# Substitutions in a nanobody against an ArsR-type protein

The target is a bacterial protein with an ArsR-type helix-turn-helix domain, and the sequence used may be just one domain of it. The binding site spans helices, a short loop and neighbouring strands.

Target sequence: MRLLADPTRIKILWALLQCETSVACLAGVVGAAPAAVSQHLGKLRLAGLVESRRVGSYIYYTAESPRVRALLAEALNQSQFIQQVAGRQS

Starting nanobody: QVQLQESGGGLVQPGGSLRLSCAASGFILIIANMSWVRQAPGEGREWVSVISGFTGDTLYVDSVKGRFTIARDNVKNTLYLLMDSLKSDDTAVYYCAKTFRIWGPGESDYWGQGTQVTVSS

Predicted structure:
């Protein structure tokens, strides 16, 4: 769960569940610098949540779909619980 | 339920032009990698062109660069392949595909039925 405490990593994983994607594309989608996205991807790769492959001169990433879907579902459930406890009655 | 329906194939003379269309439903086109893949008789499938999800970057096999253009219309949820300067070597069944990989097959790919393109004099 510590890997998904960062909203940027959640956005990266969601995008990678949709299709195989490059660092440049992810940077645009999540609104972050490519270097920051690369650092997130490095940590996600070490955790076994994403894979990479080379296509021409570029590197593309995919998510390990079953594990990533399970982690995102758990993270969203905990976030929704916190929102309910914190009182969305304003 | 992803559905892909190709149209626009036919018989043309060498040097001619065609526009292939692929009407898509059941998903949002701009978040998918979309491919045109062709198969000539007795041959394997050859990736012709891809338009990437999100940014819409395009890739082409070398043999069609400068002659073919992949495009998408996000309002109509339709993928296109504009084919100019057609050669006999372009004769094939052309498939529209929602492909997970940016180039090459994946396990969760969706395919249309294909449309025949025949280039002959």
């Amino acid at each position: 769960m510590r890997l998904l405490a960062d909203p940027t990593r959640i956005k990266i994983l969601w995008a990678l569940l949709q299709c195989e994607t490059s660092v440049a594309c992810l940077a645009g989608v999540v609104g972050a610098a490519p270097a920051a996205v690369s650092q997130h991807l490095g940590k996600l790769r070490l955790a076994g949540l994403v894979e990479s492959r080379r296509v021409g001169s570029y590197i593309y990433y995919t998510a390990e779909s079953p594990r990533v879907r399970a982690l995102l579902a758990e993270a969203l459930n905990q976030s929704q619980f916190i929102q309910q406890v914190a009182g969305r009655q304003s | 339920q992803v559905q892909l329906q190709e149209s626009g194939g036919g018989l043309v003379q060498p040097g001619g032009s065609l526009r292939l269309s692929c009407a898509a439903s059941g998903f949002i086109l701009i978040i998918a990698n979309m491919s045109w893949v062709r198969q000539a008789p007795g041959e394997g499938r050859e990736w012709v062109s891809v338009i990437s999800g999100f940014t819409g970057d395009t890739l082409y096999v070398d043999s069609v660069k400068g002659r073919f253009t992949i495009a998408r219309d996000n309002v109509k949820n339709t993928l296109y392949l504009l084919m100019d300067s057609l050669k006999s070597d372009d004769t094939a069944v052309y498939y529209c595909a929602k492909t997970f990989r940016i180039w090459g097959p994946g396990e969760s790919d969706y395919w249309g039925q294909g449309t025949q393109v025949t280039v002959s004099s």

Residues are numbered sequentially along each chain, not by an antibody scheme. At the start, the binder's CDR2 loop lies against the target's helices, CDR1 meets the target loop at Cys19 and Glu20, and CDR3 runs from that loop to the strands bearing Arg53 and Tyr60.

All structures and changes in binding here are predictions rather than measurements. Each round makes one substitution in the best design so far, the incumbent.

## Round 1: tyrosine in place of Ile31

Ile31, in the binder's CDR1, only grazes target Gln18 and Cys19. What does tyrosine do here?

Predicted affinity rises, and the variant becomes the incumbent. Tyr31 rests against target Trp14, probably because its ring reaches an aromatic surface that isoleucine cannot.

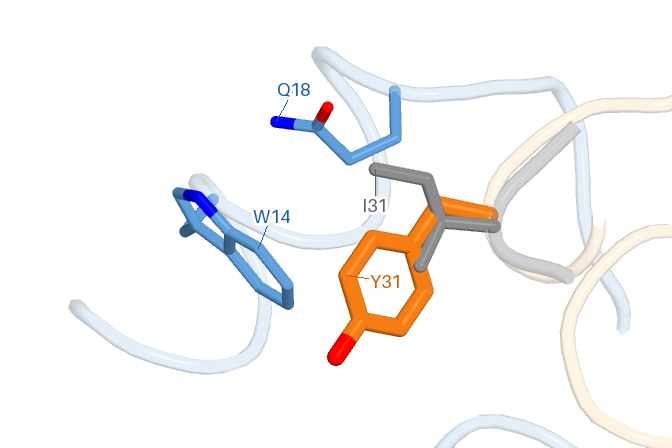
Tyrosine (orange) in place of binder Ile31 (gray), with target Trp14 and Gln18 in blue. Here and below, any dashes link polar atoms that lie close in one sampled model; the description keeps to bonds found in a majority of the models.

## Round 2: arginine in place of Asn33

Asn33 of CDR1 touches target Cys19 and hydrogen-bonds to the backbone of Glu20. How does a long, positive arginine compare?

The modelled interface deteriorates sharply, and Asn33 stays. No reliable pose emerges, but arginine may be too long for a place so near the target's backbone.

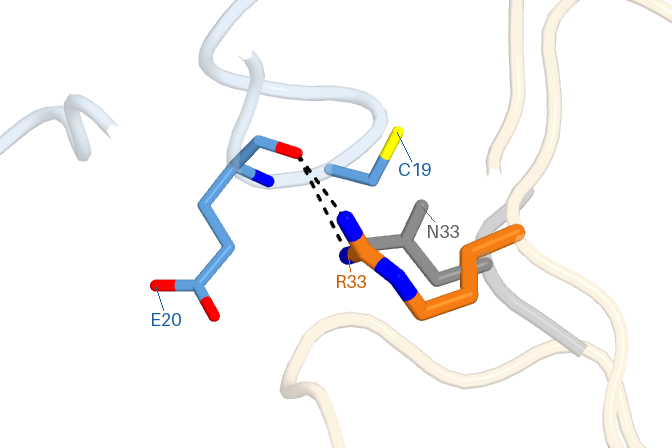
Arginine in place of binder Asn33, with target Cys19 and Glu20.

## Round 3: proline in place of Ile102

In CDR3, Ile102 lies against target Val55 and Tyr60 while its backbone hydrogen-bonds to Glu20. What follows from a proline?

It is predicted to be strongly deleterious and is dropped. The binder's placement is uncertain. Proline lacks an amide hydrogen and restricts the backbone, so it plausibly disrupts the bond to target Glu20.

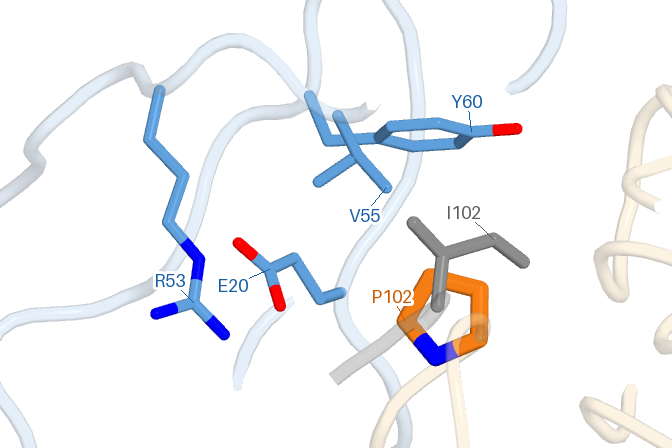
Proline in place of binder Ile102, with target Glu20, Arg53, Val55 and Tyr60.

## Round 4: methionine in place of Tyr31

The binder's Tyr31 leans on target Trp14. What happens with flexible methionine instead?

Predicted affinity falls, so tyrosine remains. With no dependable pose, the loss of contact between two rings is only a possible explanation.

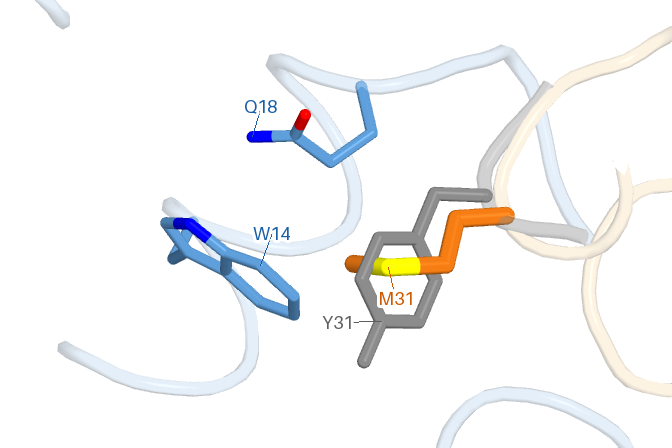
Methionine in place of binder Tyr31, overlaid on the earlier pose, with target Trp14 and Gln18.

## Round 5: leucine in place of Gly104

Gly104 of CDR3 makes no lasting contact with the target. What comes of putting leucine there?

The substitution is predicted to boost binding and is carried forward. Leu104 settles against target Arg53, whose hydrogen-bond partner shifts from the backbone of binder Trp103 to that of Ile102. Ile102 also loses touch with target Val55. The gain may come from the new packing, the rearranged loop or both.

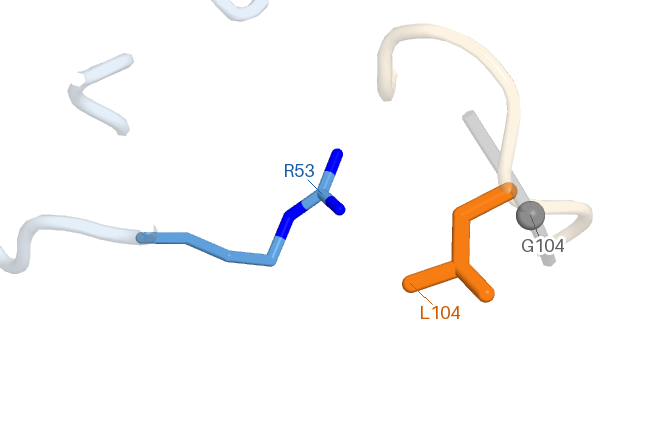
Leucine in place of binder Gly104, with target Arg53.

## Round 6: leucine in place of Ile102

Binder Ile102 now touches target Tyr60 and bonds through its backbone to Glu20 and Arg53. How does its isomer, leucine, fare?

Predicted affinity falls steeply, and isoleucine is kept. Leucine makes the same contacts, so they do not explain the result. Perhaps isoleucine's branch at the beta carbon, next to the backbone, favors the extended shape that presents those hydrogen bonds.

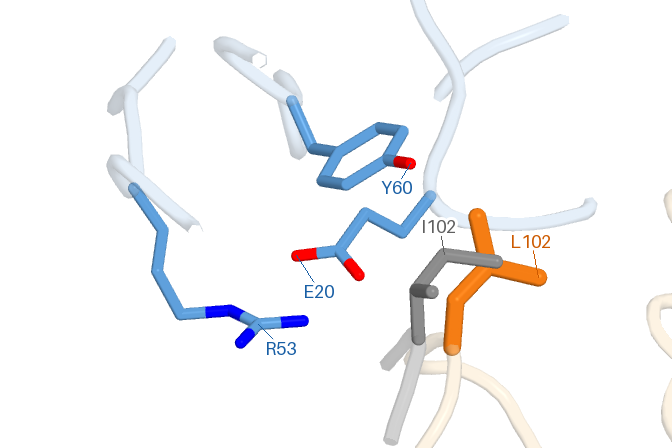
Leucine in place of binder Ile102, with target Glu20, Arg53 and Tyr60.

## Round 7: isoleucine in place of Phe54

Phe54 of CDR2 nestles among target Trp14, Ala15, Gln18, Cys19, Cys25 and Val29. What is the effect of a smaller hydrophobic residue, isoleucine?

It is expected to hurt badly, and the incumbent stands. The complex cannot be modelled with confidence. A short, branched side chain probably underfills this largely nonpolar pocket.

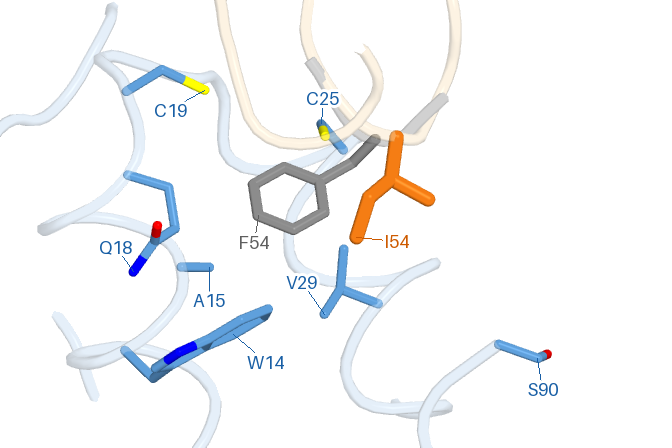
Isoleucine in place of binder Phe54, overlaid on the earlier pose, with target residues including Trp14, Cys19, Cys25 and Val29.

## Round 8: asparagine in place of Arg101

Arg101 of CDR3 lies along target Glu20 and forms a salt bridge with it, but also sits near the like charge of target Arg53. Which way does uncharged asparagine tip the balance?

It is predicted to diminish binding greatly, so Arg101 stays. Although the pose is unresolved, losing the contact with target Glu20 seems to cost more than any relief from repulsion returns.

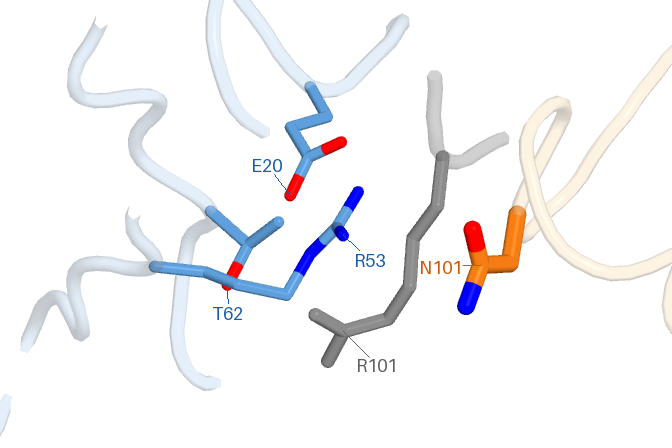
Asparagine in place of binder Arg101, overlaid on the earlier pose, with target Glu20, Arg53 and Thr62.

## Round 9: methionine in place of Tyr31

Binder Tyr31 still meets target Trp14. What does methionine do now that the incumbent carries Leu104?

The modelled interface deteriorates, and tyrosine is retained. Met31 reaches both Trp14 and Gln18 of the target, yet a flexible chain probably pairs less well with tryptophan than a flat ring does.

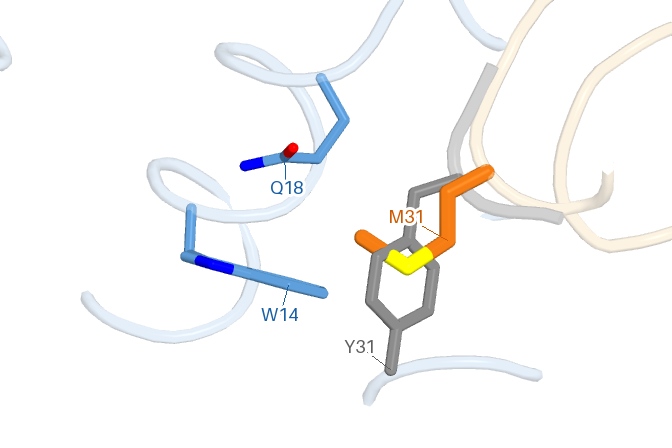
Methionine in place of binder Tyr31, with target Trp14 and Gln18.

## Round 10: proline in place of Ile102

With Leu104 present, binder Ile102 bonds to both Glu20 and Arg53 of the target and touches Tyr60. How does proline behave in this setting?

Predicted affinity again falls a long way, leaving the incumbent unchanged. No trustworthy pose is found, and proline's backbone limitations presumably still apply.

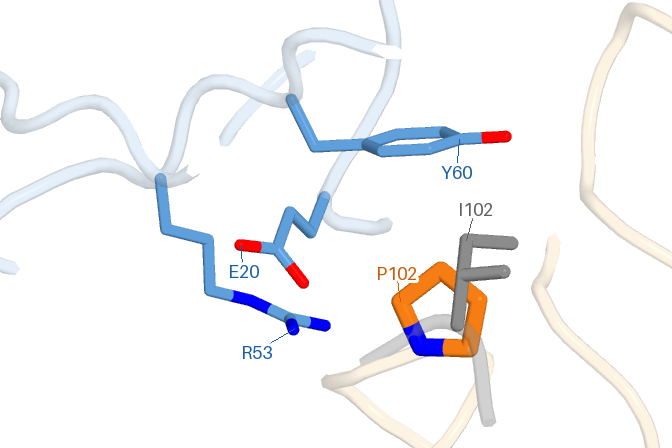
Proline in place of binder Ile102, with target Glu20, Arg53 and Tyr60.

## Round 11: tryptophan in place of Phe54

Binder Phe54 occupies the pocket bordered by target Trp14, Cys19, Cys25 and Val29. What about the larger ring system of tryptophan?

This is predicted to be highly deleterious, and Phe54 remains. The binding geometry is uncertain, but since smaller isoleucine also loses, the pocket appears closely matched to a phenyl ring.

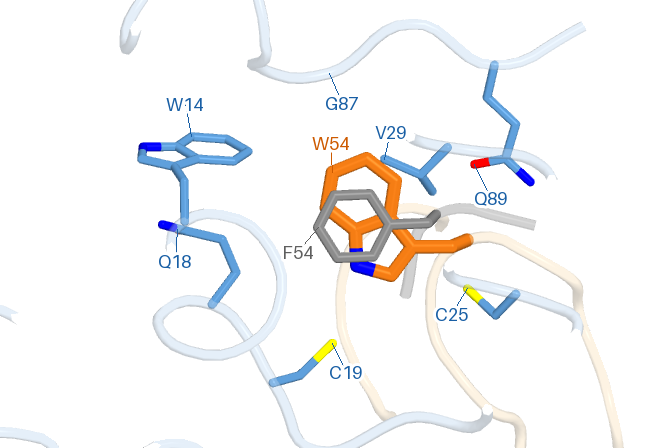
Tryptophan in place of binder Phe54, with target residues including Trp14, Gln18, Cys19, Cys25 and Val29.

## Round 12: valine in place of Tyr31

The ring of binder Tyr31 sits against target Trp14. What results from compact valine?

Valine is expected to hurt severely and is set aside. It yields no convincing pose. Like the original isoleucine, it is probably too short to reach the tryptophan.

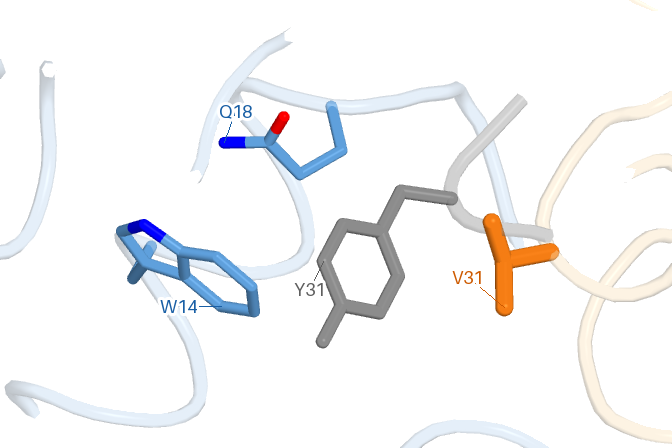
Valine in place of binder Tyr31, with target Trp14 and Gln18.

## Round 13: lysine in place of Ile102

Binder Ile102 contacts target Tyr60, with its backbone bonded to acidic Glu20 and basic Arg53. How is a positive lysine received?

The modelled interface deteriorates markedly, so isoleucine stays. The variant cannot be placed reliably. Lysine lacks the beta branch and may also be repelled by target Arg53.

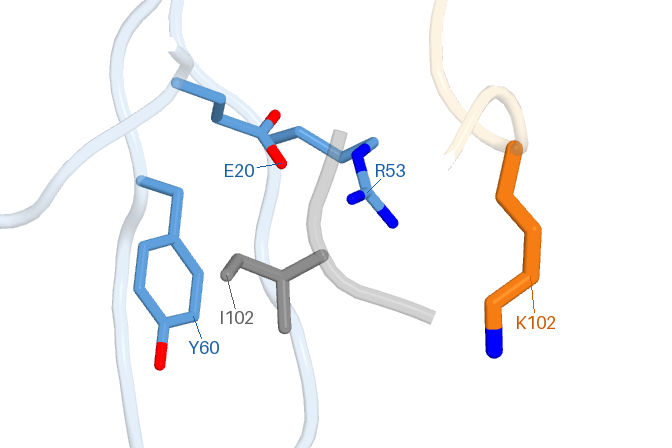
Lysine in place of binder Ile102, overlaid on the earlier pose, with target Glu20, Arg53 and Tyr60.

## Round 14: tyrosine in place of Phe100

Phe100 of CDR3 touches target Gln18, Cys19, Glu20 and Thr62, and shares a backbone-to-backbone hydrogen bond with Glu20. What difference does tyrosine's hydroxyl make?

It is predicted to be beneficial, and Tyr100 joins the incumbent. The earlier contacts persist, while the side chain now meets target Leu16 and hydrogen-bonds to the backbones of Leu16 and Ala63. The ring was apparently already well placed to bring a hydroxyl to these polar groups.

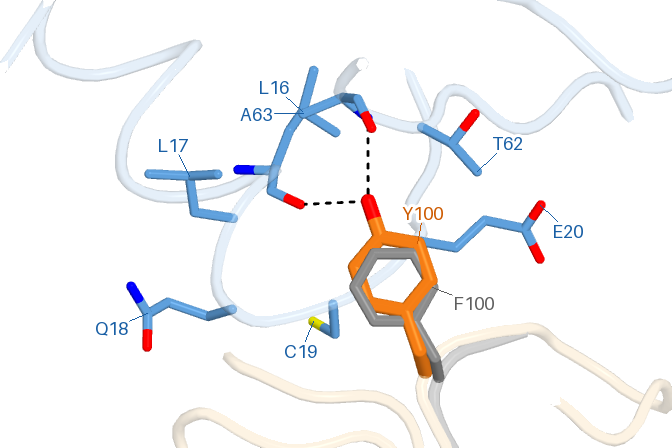
Tyrosine in place of binder Phe100, with target Leu16 through Glu20, Thr62 and Ala63.

## Round 15: proline in place of Ile102

Binder Ile102 keeps its links to target Glu20, Arg53 and Tyr60. What does proline do with Tyr100 nearby in the loop?

Once more it is predicted to diminish binding greatly and is discarded. The pose is in doubt, and the binder's new tyrosine seems unable to offset a disturbed backbone.

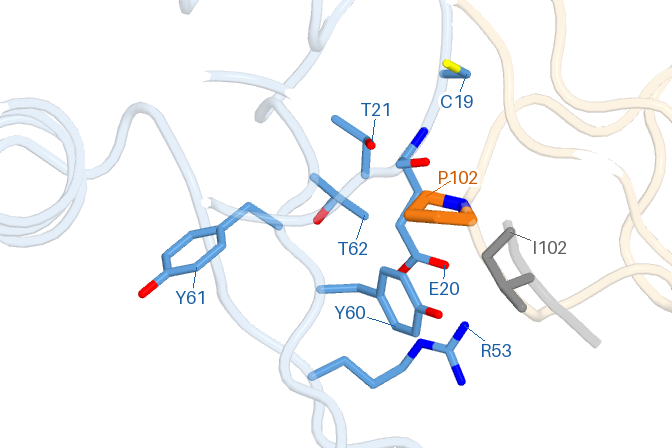
Proline in place of binder Ile102, overlaid on the earlier pose, with target residues including Glu20, Arg53 and Tyr60.

## Round 16: histidine in place of Ile102

Binder Ile102 offers target Tyr60 a nonpolar surface and bonds to Glu20 and Arg53. How does histidine's polar ring compare?

Predicted affinity falls sharply, and the incumbent holds. His102 touches target Tyr60 and even hydrogen-bonds to it. Its backbone keeps the bond to Glu20 but loses the one to Arg53, suggesting that the ring shifts the loop.

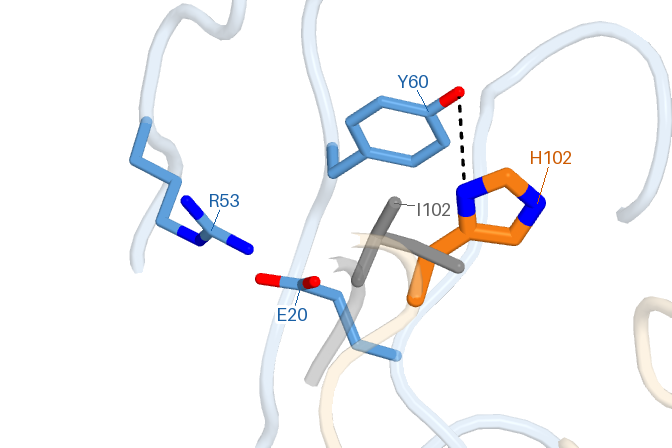
Histidine in place of binder Ile102, with target Glu20, Arg53 and Tyr60.

## Round 17: glutamate in place of Leu104

Binder Leu104 lies against positively charged target Arg53. What happens with negatively charged glutamate?

The substitution is predicted to be about neutral, and Leu104 is kept. Glu104 preserves the packing and adds a salt bridge to target Arg53. The cost of drawing water away from the charges may cancel their attraction.

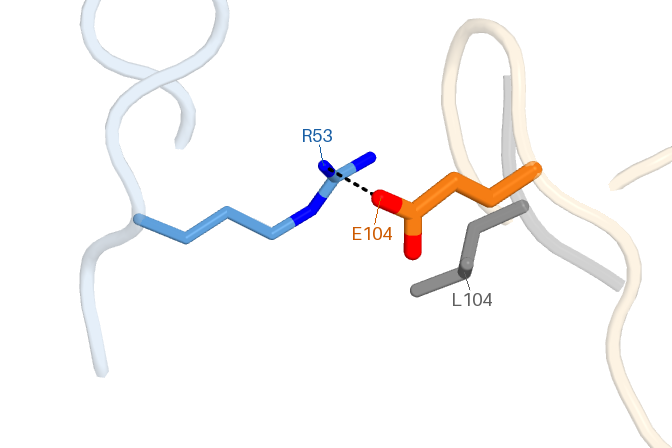
Glutamate in place of binder Leu104, with target Arg53.

## Round 18: glutamate in place of Ile102

Binder Ile102 also adjoins target Arg53, as well as Glu20 and Tyr60. What does glutamate do at this position?

It is expected to hurt a great deal and is not adopted. No clear pose results. Glutamate gives up the branched, nonpolar shape and could be repelled by target Glu20.

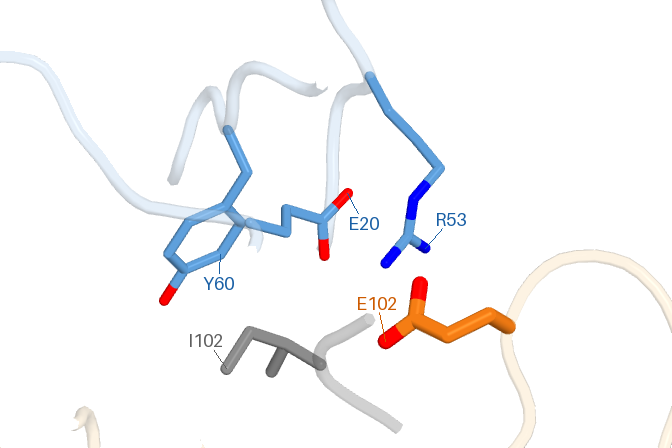
Glutamate in place of binder Ile102, overlaid on the earlier pose, with target Glu20, Arg53 and Tyr60.

## Round 19: phenylalanine in place of Ile102

Binder Ile102 rests on aromatic target Tyr60 while bonding to Glu20 and Arg53. How does phenylalanine's nonpolar ring fare?

The modelled interface deteriorates severely, and Ile102 stays. Phe102 retains the contacts with target Tyr60 and Glu20 but, like histidine, loses the bond to Arg53. Shape seems to matter here beyond hydrophobicity alone.

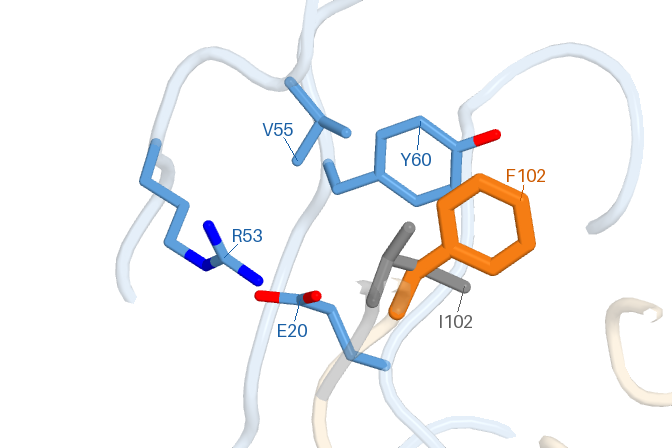
Phenylalanine in place of binder Ile102, with target Glu20, Arg53, Val55 and Tyr60.

## The resulting design

The best design carries tyrosine in place of Ile31, tyrosine in place of Phe100 and leucine in place of Gly104. Its predicted binding is far better than that of the start, and its interface is modelled with moderate confidence.

Final nanobody: QVQLQESGGGLVQPGGSLRLSCAASGFILIYANMSWVRQAPGEGREWVSVISGFTGDTLYVDSVKGRFTIARDNVKNTLYLLMDSLKSDDTAVYYCAKTYRIWLPGESDYWGQGTQVTVSS

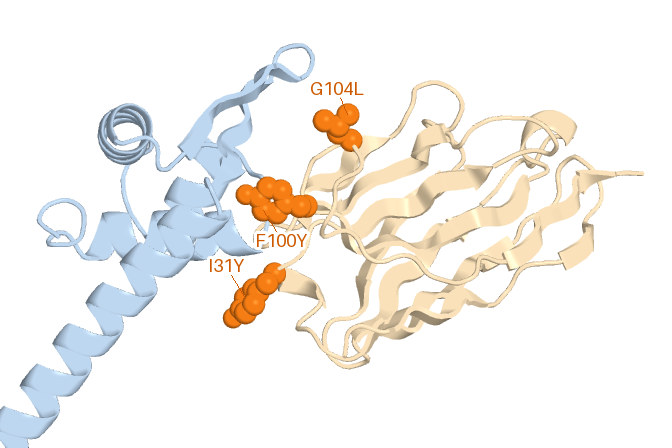
The whole final complex, with the target pale blue, the binder pale orange and side chains that differ from the start as orange spheres.

## What this target wants from a binder

On the target's helices, the predictions favor aromatic side chains of particular sizes. Binder Phe54 fills the pocket, where both isoleucine and tryptophan fare much worse. Binder Tyr31 reaches target Trp14 and outranks the aliphatic residues tried.

Around the target's loop, they favor hydrogen bonds to the target's backbone, supplied by a short Asn33 and by Tyr100. Binder Arg101 is preferred to asparagine beside target Glu20, although the final model shows their contact without the earlier salt bridge. Arginine at binder position 33 is best avoided.

On the strands, they favor Ile102, with its side chain on target Tyr60 and its backbone bonded to Glu20 and Arg53. Proline, charged residues, rings and even leucine are all expected to hurt greatly there. Binder position 104 benefits from a side chain that lies against target Arg53, with leucine and glutamate about equal. An added polar contact is predicted to help at position 100, where the existing fit survives, but the results at 102 and 104 suggest that it is not enough by itself.